# Shaping a minibinder for a helix-hairpin-helix protein

The target is a bacterial protein containing a class 1 helix-hairpin-helix DNA-binding motif: MKDKVIEILNNIAKLLEIKGEMFFKFNAYVAAADRLKSLDIDIESMARENKLSEIDGIGKALDTKISEFVLTGKMSYYEKLTSEYPESLLELLKIDGLGAKKIKQIFSELGIIDIDALESSCINGDVAKLKGFSEVSQTKILESIQHIRSNPNYKVTNVHFRDIQ

The starting design is an 89-residue minibinder: SEEEEERRRLRAINDRLREELSGLYKKYKDFLARDKPALHREIVSLFRQAFRARNRREPDLREENRLLTRIQNDFVDFQEELKARGEID

Folding the sequences together gives this model.
């Protein structure tokens, strides 16, 4: 349960950054995830008692969101966020040269929501036409995608950074 | 080393938090003074401490991060209160 909460908080932070929210807002989620990772706690028990906000790094707003997820299996805030910025956008963060601003740009301008759509647009040459992109950067993006796809079990080596997520 | 990278990471985070807090404080200071005078005073005290630290040895980055994160959470909670009252979007 705690690991799932940590995953969701980090996903929210990444999607808020892609959305263009202030660092102050998305960093609150990163800090909470980091704090939970460092603690050996019974998150279900603390959620039932509304005690998560007693943890340094977790405010009342986050307590409410985390407690909803722990107790019901759903986080309404996350469902609304992903309805606007699909969770599949997070796949694009694996691609060399794509940060949050560029991901927002390709999502907003080309409607690209996942790696498959991005690959198709790179093959068609549509990405290189965007401001801030070039034929070189489009080729590097396409090469990064093809590398990711050609290596489905790349975790067998001890030192590939993409094997450790 | 890993410790040097963590120090750089915390320093970068703390710098961004202070920068954004400064902008948020300018925008919300009248609301803070009216409704949250303790938080208002704490933010002002933090800016004085940051100024003094710039002129001396830098304080504990973890302790500064804990303070900034607590202020971040209190500020976000306050923004939610204002939204619920219809005073901001």
């Amino acid at each position: 349960m705690k690991d799932k909460v940590i995953e969701i908080l980090n996903n929210i932070a990444k999607l808020l950054e892609i959305k263009g929210e202030m660092f102050f807002k998305f960093n609150a989620y990163v800090a909470a995830a980091d704090r939970l990772k460092s603690l050996d706690i019974d998150i279900e028990s603390m959620a039932r008692e509304n005690k998560l906000s007693e943890i340094d790094g977790i405010g009342k707003a986050l307590d409410t969101k985390i407690s909803e997820f722990v107790l019901t299996g759903k986080m309404s805030y996350y469902e609304k966020l992903t309805s606007e910025y699909p969770e599949s956008l997070l796949e694009l963060l694996k691609i060399d040269g794509l940060g949050a601003k560029k991901i927002k740009q390709i999502f907003s301008e080309l409607g690209i929501i996942d790696i498959d759509a991005l690959e198709s647009s790179c093959i068609n040459g549509d990405v290189a036409k965007l401001k801030g992109f070039s034929e070189v950067s489009q080729t590097k993006i396409l090469e990064s995608i093809q590398h990711i796809r050609s290596n489905p079990n790349y975790k067998v080596t001890n030192v590939h950074f993409r094997d450790i997520q | 080393s890993e410790e040097e990278e963590e120090r750089r990471r915390l320093r970068a985070i703390n710098d961004r938090l202070r920068e954004e807090l400064s902008g948020l404080y300018k925008k919300y200071k009248d609301f803070l003074a009216r409704d949250k005078p303790a938080l208002h005073r704490e933010i002002v005290s933090l800016f004085r401490q940051a100024f003094r630290a710039r002129n001396r040895r830098e304080p504990d980055l973890r302790e500064e991060n804990r303070l900034l994160t607590r202020i971040q959470n209190d500020f976000v909670d306050f923004q939610e209160e204002l939204k619920a009252r219809g005073e901001i979007d």

The site has two parts. Target Met22, Phe23 and Phe24 form a hydrophobic patch, followed by a helix bearing Asn27, Ala28 and Ala31. Nearby, a loop from Asp56 to Gly59 leads into a helix beginning with Lys60 and Ala61. The binder's first helix covers the patch, and its third runs from Phe24 to the loop.

All structures and effects on binding here are computed by structure prediction, not measured. Each variant is made from the best design so far, the incumbent, and compared with it. Substitutions always refer to the binder.

## 1. Ile13Lys

This variant scores far below the starting design. Ile13, in the first helix, rests against target Phe23, and with lysine there the complex cannot be modelled reliably. A charge replaces a branched hydrocarbon, but the contacts do not establish why that is costly in this background.

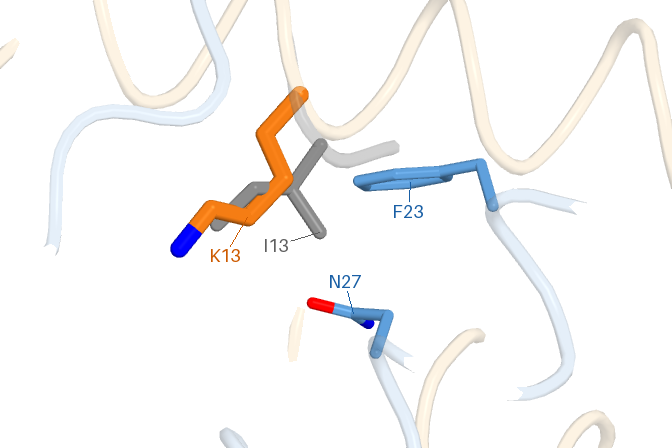
Ile13Lys beside target Phe23 and Asn27, with the old side chain gray, the new one orange and target residues blue. Each close-up shows one of several predicted models, with close polar atoms joined by dashes; some don't hold up in repeat predictions, and the text doesn't count them.

## 2. Leu21Ala + Leu24Phe + Asp77Phe

The combination scores far below the incumbent, with no dependable binding geometry. Both leucines touch target Phe24, while Asp77 hydrogen-bonds to the backbone of target Lys60 and Ala61. Phenylalanine cannot make those bonds, though the reshaped hydrophobic surface could also be responsible.

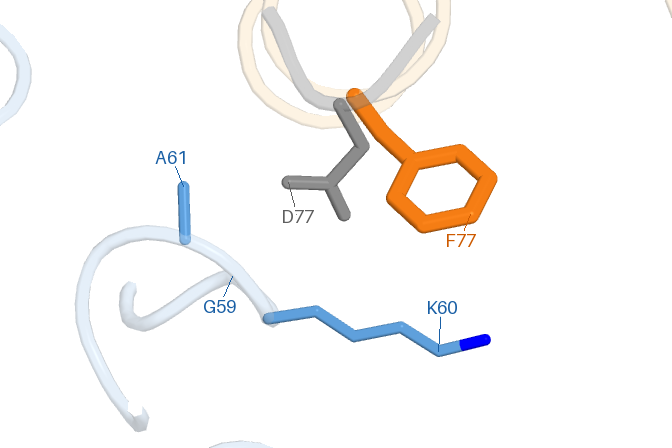
Asp77Phe near target Gly59, Lys60 and Ala61, overlaid on the earlier pose.

## 3. Arg16Ile + Leu21Phe + Asp77Glu

Again the variant scores far below, and its placement is uncertain. Arg16 and Leu21 originally meet target Phe23 and Phe24, respectively. Glutamate keeps the charge of Asp77 but extends it by a methylene, possibly overshooting the target backbone. The three effects cannot be separated.

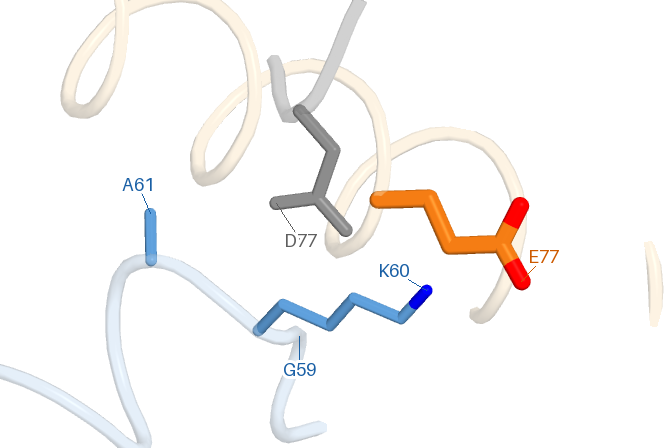
Asp77Glu superimposed on the earlier pose, beside target Gly59, Lys60 and Ala61.

## 4. Arg16Ala

Alanine here scores far below arginine. No reliable complex emerges once the contact with target Phe23 is cut back. Arginine's long chain and flat guanidinium group can cover an aromatic ring, so the loss plausibly reflects missing surface.

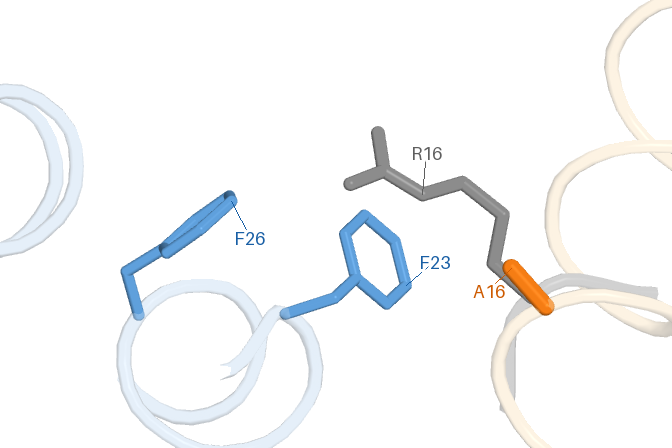
Arg16Ala with target Phe23 and Phe26.

## 5. Ile13Lys + Asp35Asn + Thr69Ile

This variant scores far above the starting design and becomes the incumbent. In the third helix, Thr69 only grazes target Ala31 and Gly57, whereas Ile69 settles against Ala31, a suitable nonpolar partner. Lys13 retains the contact with target Phe23, and position 35 has no consistent target contact before or after.

Elsewhere, binder Glu80 gains a salt bridge to target Lys65, while binder Leu24 loses target Met22 and binder Phe75 loses target Phe24. Ile69 is a plausible source of the gain, but it is not isolated. Lys13, so costly alone, is accommodated in this company.

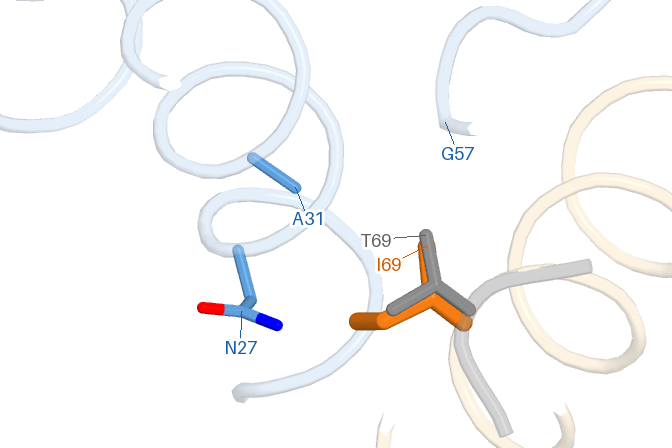
Thr69Ile among target Asn27, Ala31 and Gly57.

## 6. Ile69Trp + Val76Leu + Lys83Pro

The result scores far below the new incumbent and yields no trustworthy pose. Tryptophan may crowd target Ala31, and leucine changes the shape that Val76 presents to target Phe24. Lys83 has no lasting target contact, but proline could disrupt the third helix.

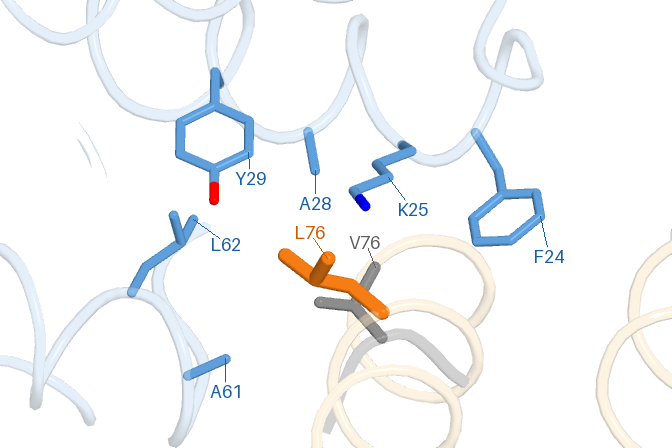
Val76Leu with target residues including Phe24, Ala28 and Ala61.

## 7. Gln72Asn + Asp77Tyr + Gln79Lys

Together these score far below the incumbent, leaving the docking unresolved. Gln72 lies against target Phe24 and Ala28 and hydrogen-bonds to Asn27, which a shorter amide may not reach. Tyr77 removes the carboxylate that engages the target backbone, and Lys79 puts a charge where glutamine touches Phe24. Any could contribute.

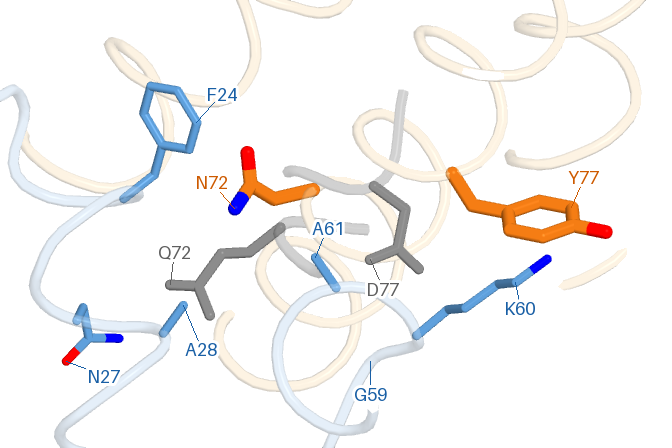
Asp77Tyr and Gln72Asn overlaid on the earlier pose, near target Phe24, Asn27, Lys60 and Ala61.

## 8. Gln72Lys

On its own, this substitution scores far below the incumbent, and no convincing complex forms. Glutamine's neutral amide can both donate and accept hydrogen bonds. Lysine only donates, and its charge probably suits the space among target Phe24, Asn27 and Ala28 poorly.

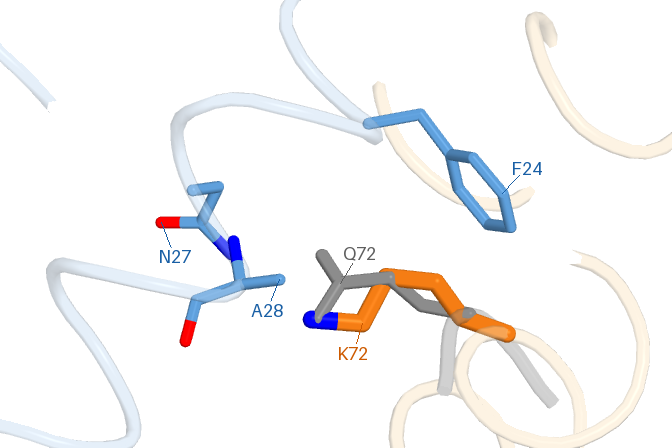
Gln72Lys beside target Phe24, Asn27 and Ala28.

## 9. Leu21Trp + Leu24Phe + Val76Ala

This trio scores far below, with no well-defined pose. All three original residues touch target Phe24. Enlarging the leucines while shrinking the valine may crowd one side of the ring and expose another.

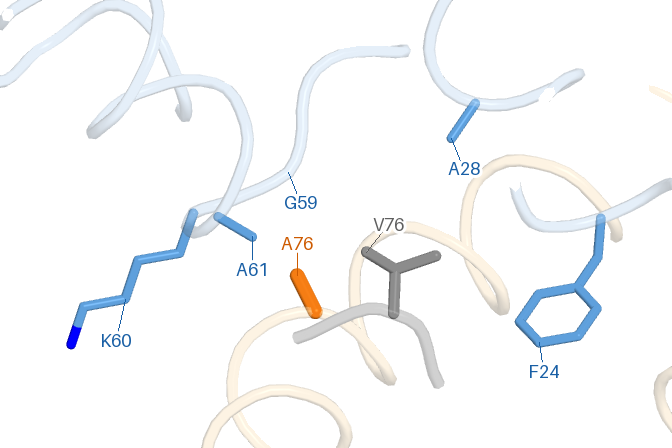
Val76Ala laid onto the earlier pose, with target Phe24, Ala28 and Ala61.

## 10. Asp77Ile

Isoleucine scores far below aspartate, and the binder can no longer be placed with confidence. Asp77 meets target Lys60 and Ala61 at the start of a helix, where exposed backbone NH groups welcome a carboxylate. Losing this cap is the likely cost, and may also contribute to the earlier results with phenylalanine and tyrosine.

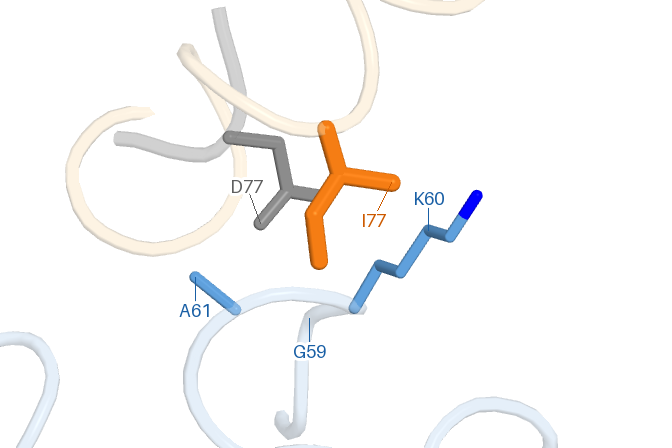
Asp77Ile superimposed on the earlier pose, next to target Gly59, Lys60 and Ala61.

## 11. Arg85Ala

The variant scores far below the incumbent. Neither side chain, late in the third helix, makes a persistent target contact, yet the modelled interface shifts. Binder Lys13 leaves target Phe23, and binder Glu20 loses its hydrogen bonds to the backbone of Phe23 and Phe24. New contacts with target Met22 and Phe24 do not compensate. Why this distant change matters is unclear.

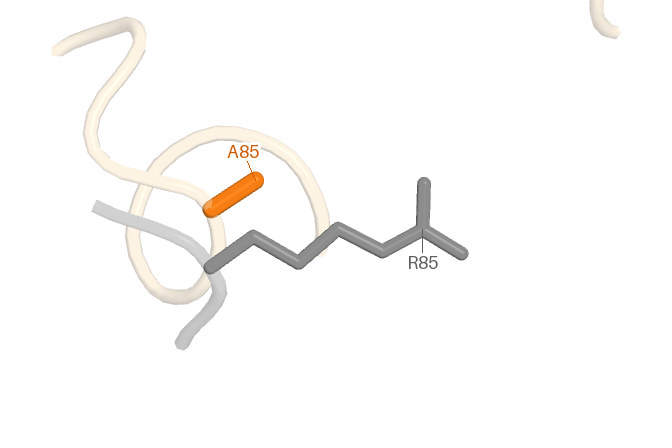
Arg85Ala, with no target residue close enough to be drawn.

## 12. Val76Ile

This substitution scores above the incumbent and is carried forward. Both residues contact target Phe24. Isoleucine keeps valine's β-branch and adds a carbon, probably filling the space beside the ring more completely.

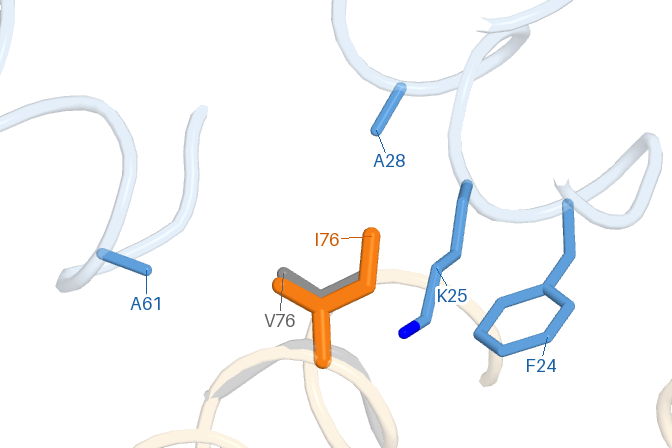
Val76Ile with target Phe24, Lys25, Ala28 and Ala61.

## 13. Leu17Phe + Leu24Thr + Ile76Thr

The combination scores far below the updated incumbent, without a credible pose. Leu17 spans target Phe23 and Phe24, and binder Leu24 and Ile76 adjoin Phe24. The threonines make this surface smaller and more polar, while Phe17 may be too bulky.

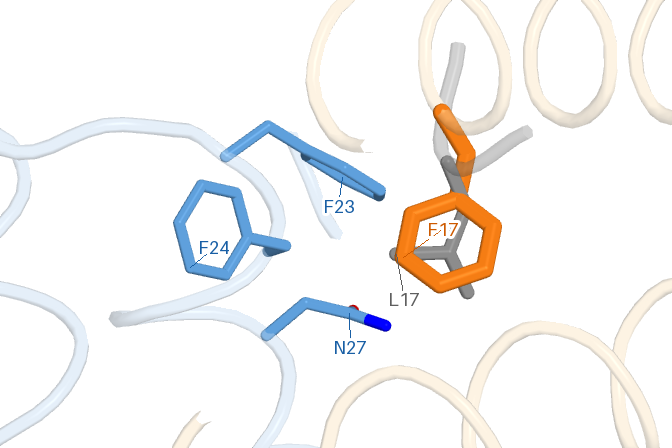
Leu17Phe beside target Phe23, Phe24 and Asn27.

## 14. Leu21Tyr

Tyrosine scores below leucine. It still touches target Phe24, and the contacts of binder Leu24 with target Met22 and binder Phe75 with target Phe24 return. Those gains do not explain the decline; perhaps the rigid ring simply fits less well.

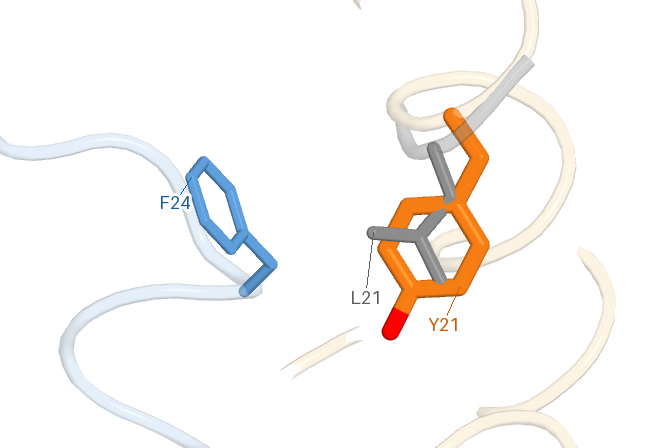
Leu21Tyr next to target Phe24.

## 15. Arg16Asn + Leu17Ala + Gln79Met

Here the variant scores below the incumbent. Asn16 keeps contact with target Phe23, but Ala17 touches only Phe23, where leucine also reaches Phe24. Met79, like glutamine, merely brushes Phe24. Reduced coverage of the rings is a reasonable, though unisolated, explanation.

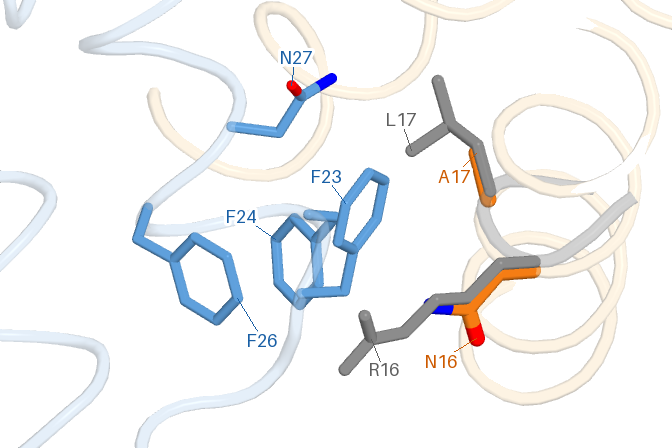
Leu17Ala and Arg16Asn with target Phe23, Phe24, Phe26 and Asn27.

## 16. Leu17Thr + Arg70Gln + Asn73Met

These substitutions score far below the incumbent. Thr17 loses target Phe24 and only skims Phe23 and Asn27. Met73 spreads across target Ala28 and Gly57 through Gly59, but gives up asparagine's hydrogen bond to the Gly57 backbone. Position 70 stays marginal to target Asp56, and binder Arg66 loses its contact there. Added contacts around the loop apparently cannot offset the losses.

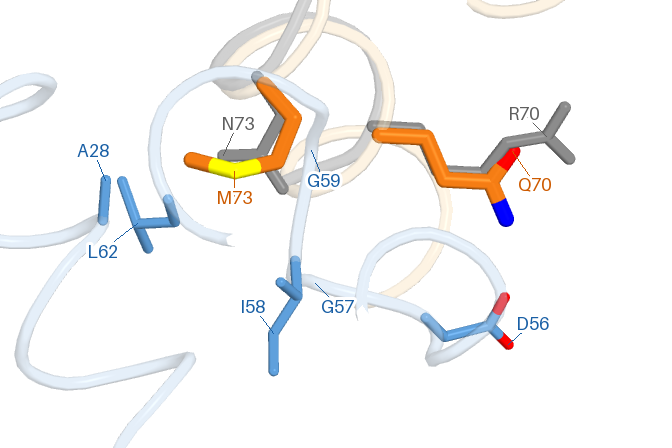
Asn73Met and Arg70Gln near target Ala28 and the loop from Asp56 to Gly59.

## 17. Lys13Ser + Arg16Tyr + Asp77Trp

The variant scores far below, and its orientation is uncertain. Positions 13 and 16 both change beside target Phe23, while tryptophan removes the cap on target Lys60 and Ala61. The outcome agrees with Asp77Ile, although the other substitutions may contribute.

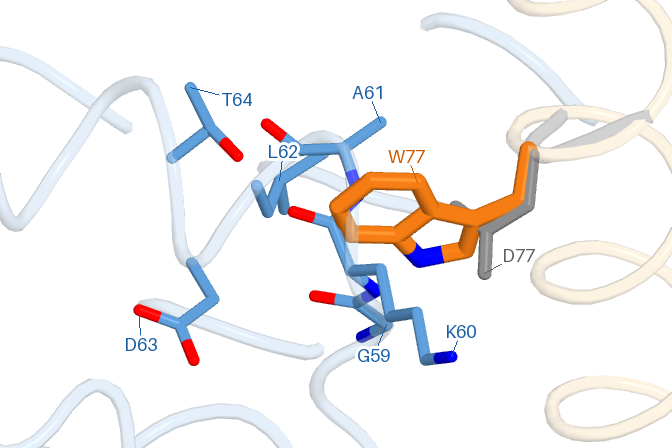
Asp77Trp overlaid on the earlier pose, with target Gly59 through Thr64.

## 18. Arg7Glu + Lys13Ile + Ile76Val

This set scores far below the incumbent. Ile13 touches target Phe23 and also Phe161, but Val76 only grazes Phe24 and Ala28, consistent with the earlier preference for isoleucine. Position 7 has no regular target contact either way, so any effect of its charge reversal remains unexplained.

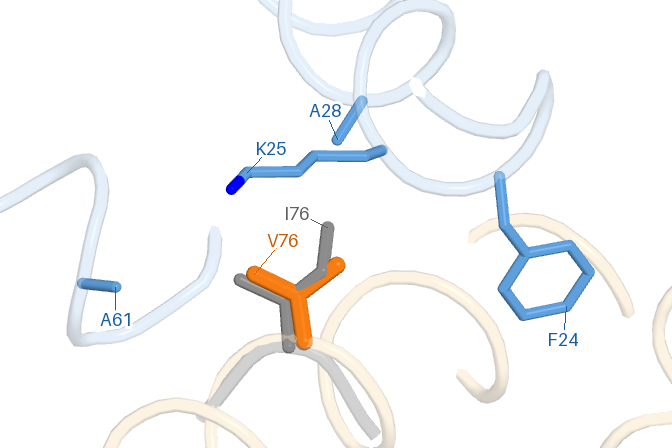
Ile76Val with target Phe24, Lys25, Ala28 and Ala61.

## What the target asks of a binder

The best design is variant 12, which carries Ile13Lys + Asp35Asn + Thr69Ile + Val76Ile. It scores far above the start and has a confidently predicted interface.

Its sequence is: SEEEEERRRLRAKNDRLREELSGLYKKYKDFLARNKPALHREIVSLFRQAFRARNRREPDLREENRLLIRIQNDFIDFQEELKARGEID

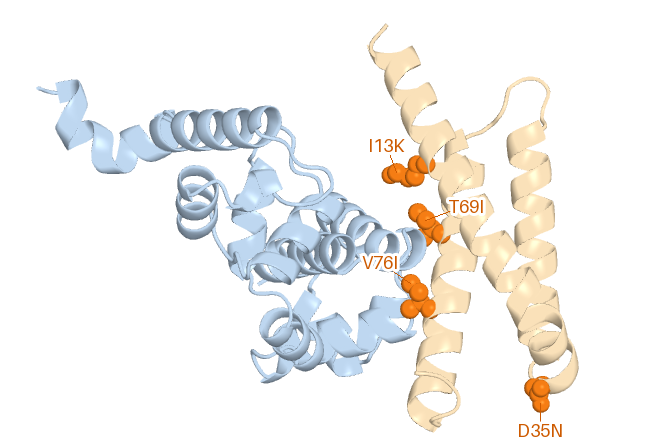
The final complex, with the target pale blue, the binder pale orange and side chains that differ from the start shown as orange spheres.

The predictions favor a fitted aliphatic surface around target Phe24, built from binder Leu17, Leu21, Leu24 and Ile76. Long side chains, Arg16 and, in this background, Lys13, cover target Phe23. Ile69 meets target Ala31, although its benefit is seen only in combination.

The favored polar groups match specific partners. Binder Asp77 caps the target helix at Lys60 and Ala61, and Gln72 hydrogen-bonds to target Asn27; a single substitution at either is very costly. Binder Glu20 and Asn73 engage the target backbone at Phe23 and Phe24 and at Gly57, respectively, and Arg66 pairs with target Asp56, though none is tested alone.

The predictions argue against a larger ring at position 21, alanine at 16, lysine at 72 and hydrophobic replacements at 77. They also favor keeping Arg85, despite its distance from the target. Extra contacts alone do not ensure better predicted binding, especially when hydrogen bonds to the target backbone are lost.